# Designing a minibinder against an Smr domain-containing protein

A surface that mixes exposed hydrophobic groups with charged side chains poses a chemical problem: a binder must cover the former without stripping water from the latter and leaving them unpaired. This site, on an Smr domain-containing protein from Verrucomicrobiota, combined a largely acidic helix with loops bearing prolines and cysteines.

Target sequence: MDQSDAHCPSCGIPIEQGAYDYCPKCDFPLRGLRLKGLLEVDVVHSGEDWDRARRKIEQAVDDAIYEGHSGVKIIHGYGSTSGRSVIGPRTVSLMRSLAERTDGRFATDRNNPGAHLIWYNR

Starting minibinder, 93 residues: DVERVERFLRRVRRGLPKRLGLLAGHAKFVKIKIRDLLREGKMSKEKARELARKLREIIREAERIGPKSPRFRRILERARRILEEIRREIRRA

Predicted structure:
């Protein structure tokens, strides 16, 4: 069922997913409806233009905060795909700065060295 | 930049009543952006005051159309405290 159909299981009012920790009418806990997952963005395939990659990363952060995502995941490439490209190192540097500036937590992706994360709400 | 903060605020305002439960988080994001831009000299006090007024109007509208519940009242109170923090940042700049 799509996210626009969420309802409070206690009183039945419509609740947008991720908007409330507790039902605003009846105070029923909504923990299972609280957060959207990671917003995933791939900048490996944005071409060679760092300005485009930078804008994508910044927009992803803005989107995640507006929509209430638990964080962002930025795929920037590793190994032969990245080679000596500046996209990977610049992405990591930008994400560390963005995490500090947005009160998020910078993290590595343990399963993909070509991706990094910023977590919110933890 | 200044334009990103303006777009974010327009998105929050246009999206009402959606995401009312995130209002305090939206206000915090706007505060952090304004603070950083003021400290970097990239935003004037006049522009920051304009954005603070826009955030105040969003909070007023959210109160008018939102749930009349203790939980939402706490969200509104947090957003108002953040607005005051923005005003303090502007005075410091």
């Amino acid at each position: 069922m799509d996210q626009s159909d969420a309802h409070c299981p206690s009183c039945g009012i419509p609740i947008e997913q991720g908007a409330y920790d507790y039902c605003p009418k009846c105070d029923f806990p909504l923990r299972g409806l609280r957060l959207k997952g990671l917003l995933e963005v791939d900048v490996v395939h944005s071409g060679e233009d760092w300005d485009r990659a930078r804008r994508k990363i910044e927009q992803a952060v803005d989107d995640a905060i507006y929509e209430g995502h638990s964080g962002v995941k930025i795929i920037h490439g590793y190994g032969s795909t990245s080679g000596r490209s500046v996209i990977g190192p610049r992405t990591v540097s930008l994400m560390r700065s963005l995490a500090e500036r947005t009160d998020g937590r910078f993290a590595t992706d343990r399963n993909n060295p070509g991706a990094h994360l910023i977590w919110y709400n933890r | 930049d200044v334009e990103r903060v303006e777009r974010f605020l327009r998105r929050v305002r246009r999206g009402l009543p959606k995401r009312l439960g995130l209002l305090a988080g939206h206000a915090k994001f706007v505060k952090i952006k304004i603070r950083d831009l003021l400290r970097e000299g990239k935003m004037s006090k006049e522009k920051a005051r304009e954005l603070a007024r826009k955030l105040r109007e969003i909070i007023r509208e959210a109160e008018r159309i939102g749930p009349k519940s203790p939980r939402f009242r706490r969200i509104l109170e947090r957003a108002r405290r953040i607005l005051e923090e923005i005003r303090r940042e502007i005075r410091r700049a």

All structures and outcomes described here were predicted by computation, and none came from an experiment. Each candidate was built from and compared with the best design so far, called the parent. Target residues are always marked as such, and all others belong to the binder.

## Helix 2 and the acidic target helix

Candidate 1 carried G25F/F29H, both in helix 2. G25 had only grazed target I65, while F29 lay against target D62, I65 and T102. The pair was predicted to strengthen binding and became the parent.

F25 reached target I65, Y120 and R122. H29 kept the contact with target I65 and hydrogen-bonded to target D62, which also gained a salt bridge from K33. The phenyl ring probably filled space left empty by glycine, and histidine offered the carboxylate a polar partner, although the two contributions could not be separated.

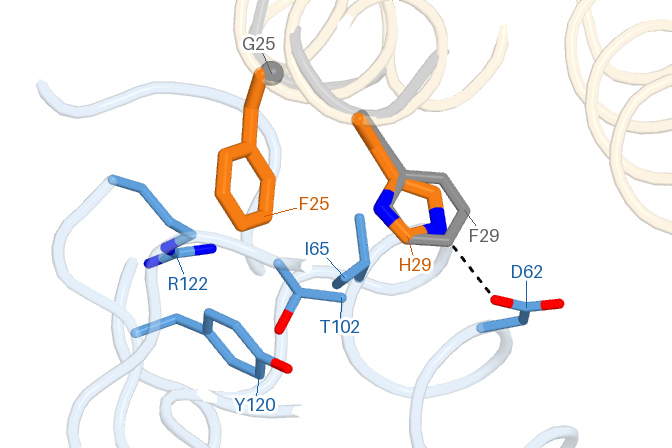
G25F/F29H near target D62, I65, T102, Y120 and R122, with old side chains gray, new ones orange and target residues blue. Throughout, dashed lines are the polar contacts of just the one model drawn; the discussion ignores those that don't recur across predictions.

Candidate 2 combined F8L/R19K/H29E. In helix 1, F8 covered target D62, I65 and Y66. Loop residue R19 paired with target E16 and touched target Y66 and E67, and H29 bonded to target D62. Binding was predicted to weaken greatly, and no reliable pose emerged. Glutamate at position 29 may have repelled target D62, while leucine offered less flat surface than the ring it replaced.

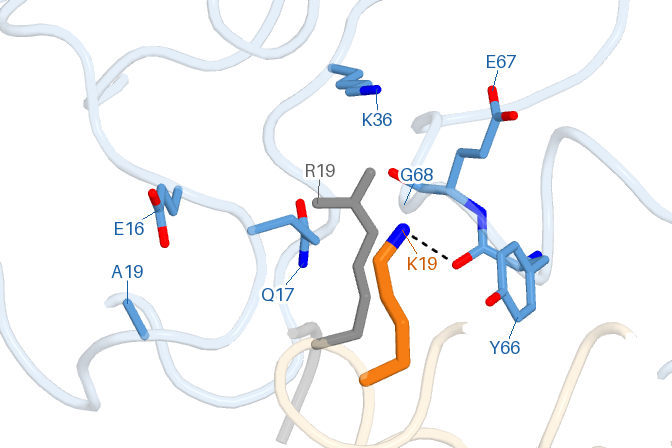
R19K with target E16, K36, Y66 and E67.

In candidate 3, F8I/K33Y/R71I replaced the same helix 1 ring and two basic residues. K33 had formed a salt bridge with target D62, and R71, in helix 4, had paired with target D27 while resting on target Y22. These mutations were expected to hurt badly. The binder could not be placed with confidence, plausibly because it had given up two charge pairs and an aromatic contact at once.

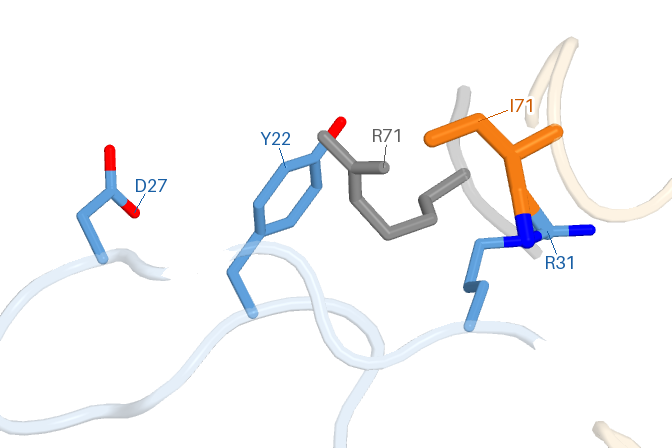
R71I beside target Y22, D27 and R31.

Candidate 4 introduced R4Y/F8S/L22Q/H29L. R4 had bridged target E58 and D62, L22 had touched target G18, G68 and R122, and both F8 and H29 had met target D62 and I65. The set was predicted to weaken binding sharply and gave no dependable pose. Likely costs were polar groups at two hydrophobic positions and fewer partners for the target's acids.

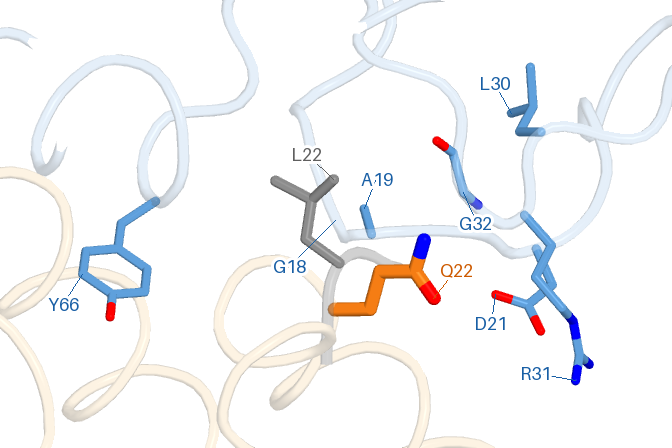
L22Q among target G18, A19, D21 and Y66.

Candidate 5 was R4G/L20R/K33R/D36H. R4 and K33 had both paired with target D62, L20 had brushed target Y20, and D36 had formed a salt bridge with target R101. This combination was expected to hurt.

In a shifted pose, R33 preserved its salt bridge, but G4 and R20 made no lasting contact, and H36 touched target R101 without the charge pairing. V12 also slipped off target Y66. The lost salt bridges may explain the decline, and glycine could have loosened helix 1.

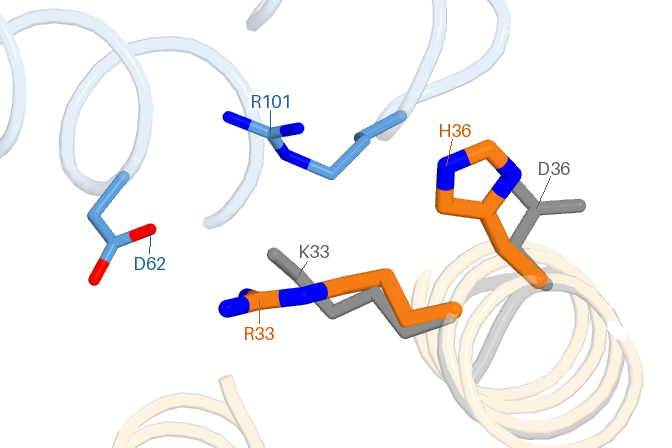
D36H and K33R with target D62 and R101, the parent overlaid on the candidate's pose.

## The loop before helix 2 and its neighbors

Candidate 6 brought R19Y/I32V/S69D. R19 had paired with target E16 but sat near the like charge of target K36. I32 lay against target R101 and T102, and S69 skimmed target P24. The mutations were predicted to weaken binding.

The pose moved, with Y19 on target Y66 and E67, V32 touching only target R101, and D69 grazing target P9. L22 lost target R122. The shorter side chain at position 32 and the missing salt bridge were both possible causes.

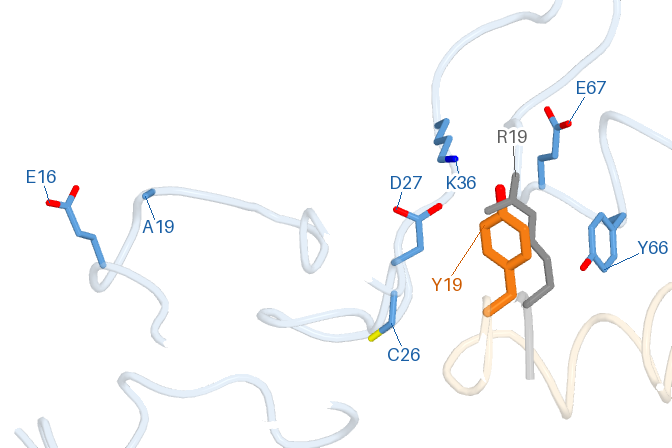
R19Y near target E16, K36, Y66 and E67.

Candidate 7 carried R19Y/G21E/H26Q/S69D, repeating the two loop mutations. G21 had made only glancing contact with target A19 and Y20, while H26 lay against target I65 and Y66 and hydrogen-bonded to their backbone. The set was expected to help, and all four mutations passed into the new parent.

The binder shifted so that Y19 hydrogen-bonded to target K36, E21 met target P29, L22 gained target F28 and E67, and F25 gained target P9. Q26 retained the backbone bond to target Y66, while D69 had no stable partner. Since R19Y/S69D also appeared in candidate 6, the difference presumably lay in G21E, H26Q or keeping I32, perhaps through a closer fit against the target's loops.

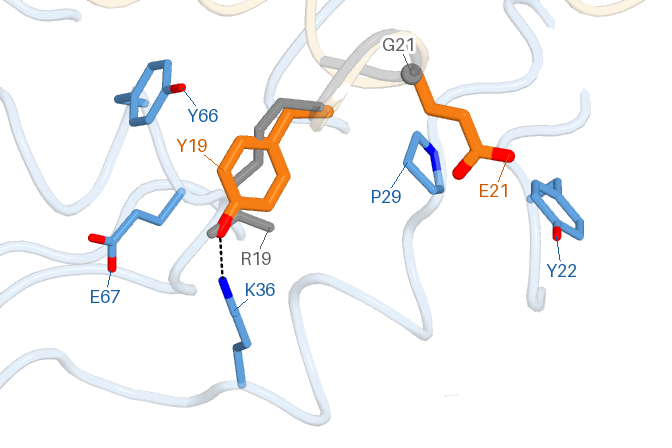
R19Y and G21E with target Y22, P29, K36, Y66 and E67, the previous parent overlaid on the candidate's pose.

Candidate 8 made the mutations Y19R/L22F/A24S/R71A. Y19 had contacted target K36, Y66 and E67, and L22 had nestled among target F28, E67 and G68. A24 lightly touched target S10, and R71 engaged target Y22 and D27. Binding was predicted to weaken severely, with no trustworthy pose. Phenylalanine may have crowded the leucine's niche, arginine could have repelled target K36, and alanine was probably too short to replace R71.

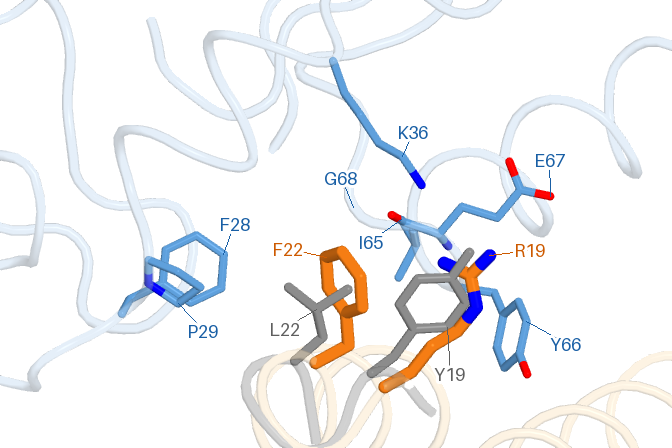
L22F and Y19R laid onto the parent's pose, with target F28, P29, K36, Y66, E67 and G68.

## Polar contacts around the rim

In candidate 9, the mutations were Q26V/K28T/R78H. Q26 had bonded to the backbone of target Y66. K28 had bonded to the backbone of target P9 and paired with target D103, and R78 had rested on target C11. Together they were expected to hurt a great deal.

The binder adopted a different pose, in which V26 and T28 had no consistent contacts and H78 lay on target R122. The short, β-branched side chains probably could not reproduce the polar links, and both are less favorable in a helix.

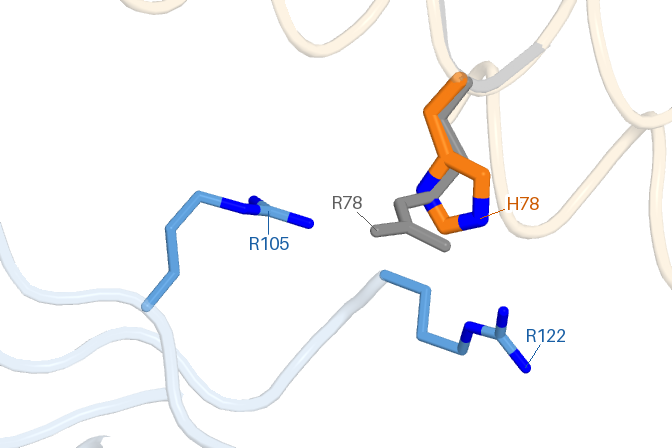
R78H with target R105 and R122, the parent overlaid on the candidate's pose.

Candidate 10 tested R4N/R7T/Y19F. R4 had paired with target E58 and D62, R7 had scarcely reached target Q59, and Y19 had hydrogen-bonded to target K36. Predicted binding was essentially unchanged, so the parent was kept.

N4 hydrogen-bonded to target D62, T7 made no persistent contact, and F19 still covered target Y66 and E67. Backbone hydrogen bonds appeared between R11 and target Y66 and between R35 and target R101. The tyrosine hydroxyl and the R4 salt bridges thus seemed dispensable, though the new bonds may have offset their loss.

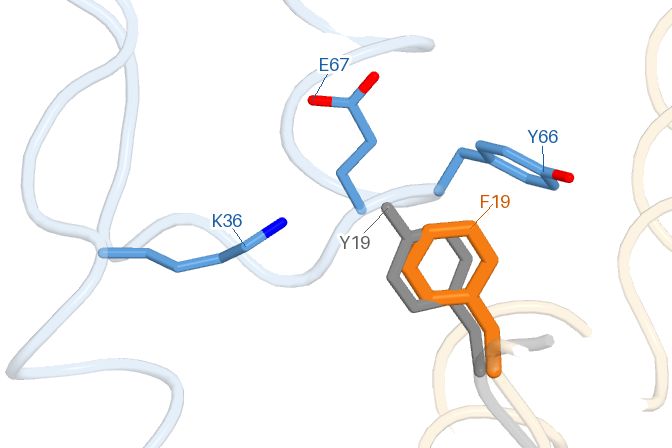
Y19F beside target K36, Y66 and E67.

## The length of helix 2

Candidate 11 combined L22M/H29N/D36L. L22 had sat against target F28, E67 and G68, H29 had bonded to target D62, and D36 had paired with target R101. The trio was predicted to weaken binding substantially.

After a shift in pose, M22 only brushed target R34 and I65, and neither N29 nor L36 held a contact. F25 lost target Y120, and K28 lost its bond to target P9. Altering three points along one helix apparently unseated their neighbors too.

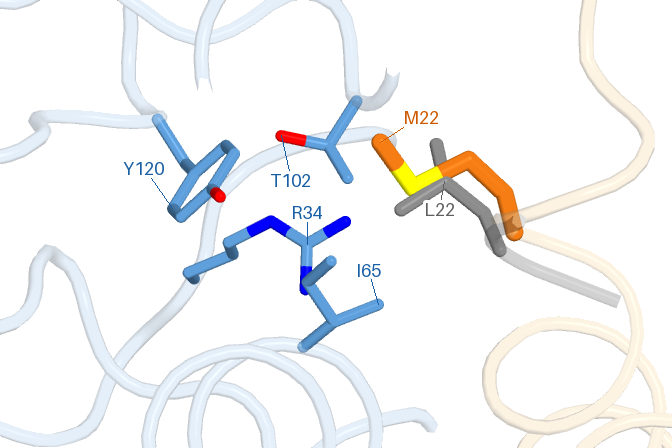
L22M with target R34, I65, T102 and Y120, the parent overlaid on the candidate's pose.

Candidate 12 introduced V12M/I32F/I65V. V12 had touched target Y66 and I32 had touched target T102, while the binder's own I65, in helix 3, had no regular contact with the target. Binding was predicted to strengthen, and this candidate became the parent.

M12 stayed on target Y66, F32 spanned target T102 and D103, and V65 remained uninvolved. K28 added a bond to the backbone of target S10, and R11 gained a backbone bond with target Y66. Larger nonpolar side chains probably covered the surface more fully, consistent with the decline when position 32 held valine, but no mutation was tested alone.

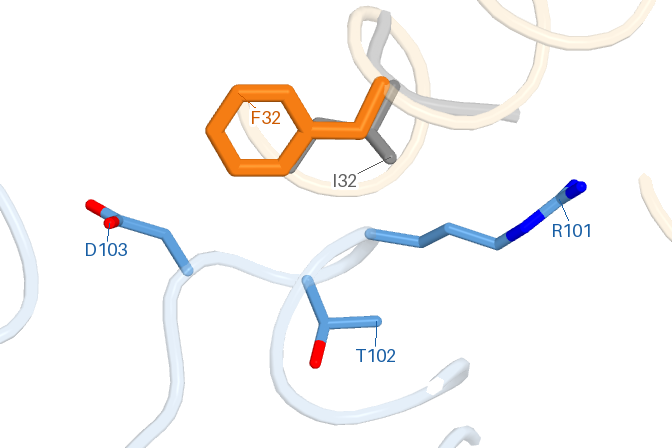
I32F against target R101, T102 and D103.

## The face around target Y66

Candidate 13 was F8I/Y19H/L22E/K28H. F8 and Y19 had both lain against target Y66, and L22 against target F28, P29, E67 and G68. K28 had linked target D103 with the backbone of target P9 and S10. The mutations were expected to hurt severely, and no convincing pose was found. Burying a carboxylate in the leucine's place was a likely penalty, as was losing lysine's reach and charge.

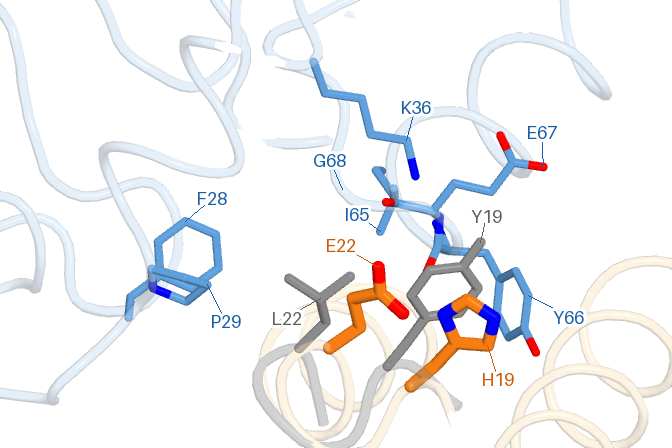
L22E and Y19H laid onto the parent's pose, with target F28, P29, K36, Y66 and E67.

Candidate 14 carried Y19R/E21F/Q26H/K33M. Y19 and Q26 had contacted target Y66, E21 had rested on target P29, and K33 had paired with target D62. This set was predicted to weaken binding greatly.

R19 formed a salt bridge with target E67 but lay near the positive target K36. F21 met target A19, H26 bonded to the backbone of target I65 and Y66, and M33 hardly reached target D62. As the pose moved, M12 left target Y66 and L22 left target F28 and P29. The fit gained in candidate 7 seemed partly undone, on top of a lost charge pair at position 33.

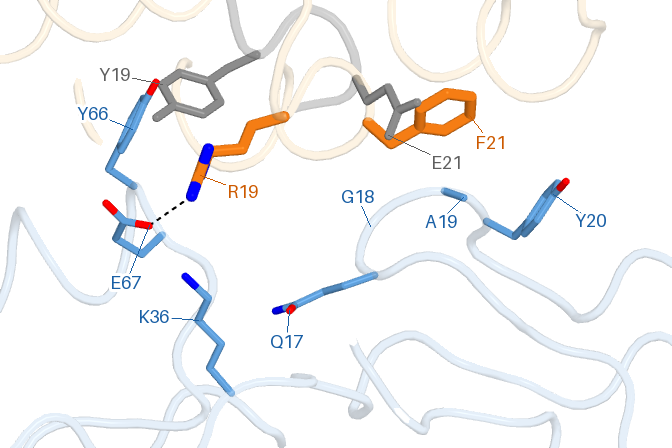
Y19R and E21F near target A19, Y20, K36, Y66 and E67.

Candidate 15 brought R11Y/F25Y/H29I. R11 had paired with target D63 and E67 while lying on target Y66. F25 had sat among target P9, F28, I65 and Y120, and H29 had bonded to target D62. The combination was expected to hurt badly, and its pose was unresolved. It probably deprived target acids of partners while pushing a hydroxyl into a mostly nonpolar pocket.

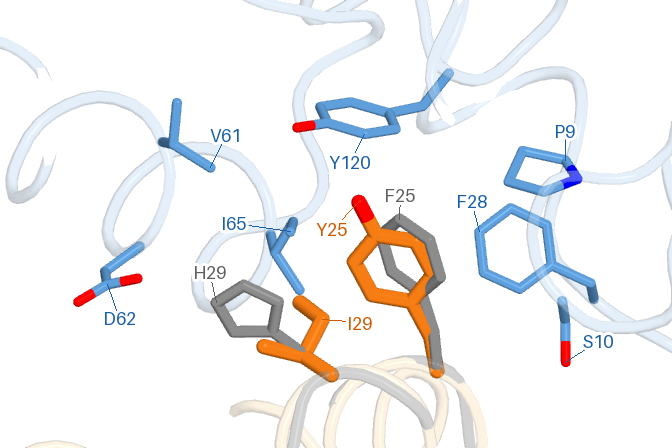
F25Y and H29I laid onto the parent's pose, with target P9, F28, D62, I65 and Y120.

Candidate 16 tested R11Y/Q26Y/F32H. R11 had bridged target D63 and E67, Q26 had bonded to the backbone of target Y66, and F32 had covered target T102 and D103. Binding was predicted to weaken sharply, again without a reliable pose. Sharing R11Y with candidate 15 made the lost salt bridges a suspect, though tyrosine might also have been too bulky at position 26.

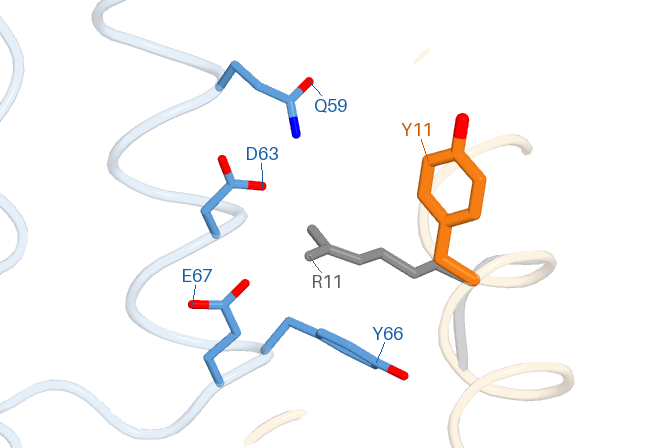
R11Y laid onto the parent's pose, with target Q59, D63, Y66 and E67.

## The whole interface

The best design was candidate 12, which carried V12M/R19Y/G21E/G25F/H26Q/F29H/I32F/I65V/S69D. It was predicted to bind far more strongly than the starting design, and its interface was modelled with confidence.

Final sequence: DVERVERFLRRMRRGLPKYLELLAFQAKHVKFKIRDLLREGKMSKEKARELARKLREIIREAERVGPKDPRFRRILERARRILEEIRREIRRA

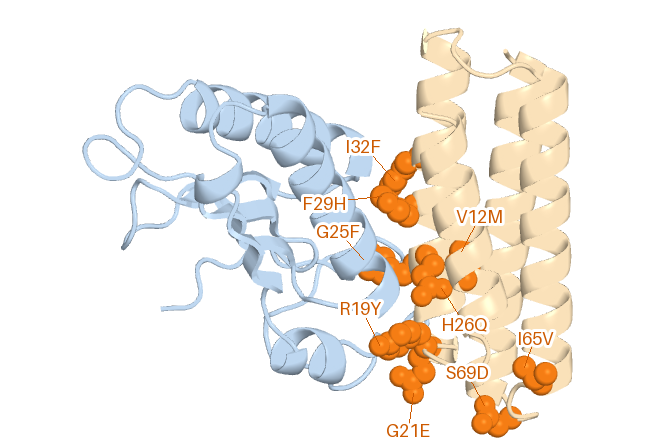
The final complex, with the target pale blue, the binder pale orange and side chains that differ from the start as orange spheres.

Because mutations always came in groups, the preferences at single positions remained inferences. The predictions favored a hydrophobic center, with F8, M12 and tyrosine or phenylalanine at position 19 around target Y66. They also favored leucine at 22 against target F28 and P29, phenylalanine at 25 against target I65 and Y120, and a large nonpolar residue at 32 over target T102.

Around that center, they favored matched polar partners: R11 for target D63 and E67, H29 and K33 for target D62, K28 for target D103, D36 for target R101, R71 for target D27, and a hydrogen-bond donor such as Q26 for the backbone of target Y66. Positions 4 and 7 appeared more tolerant. The predictions disfavored combinations that removed the ring at 8, replaced L22 or H29, restored arginine at 19, or traded these charge pairs for neutral side chains.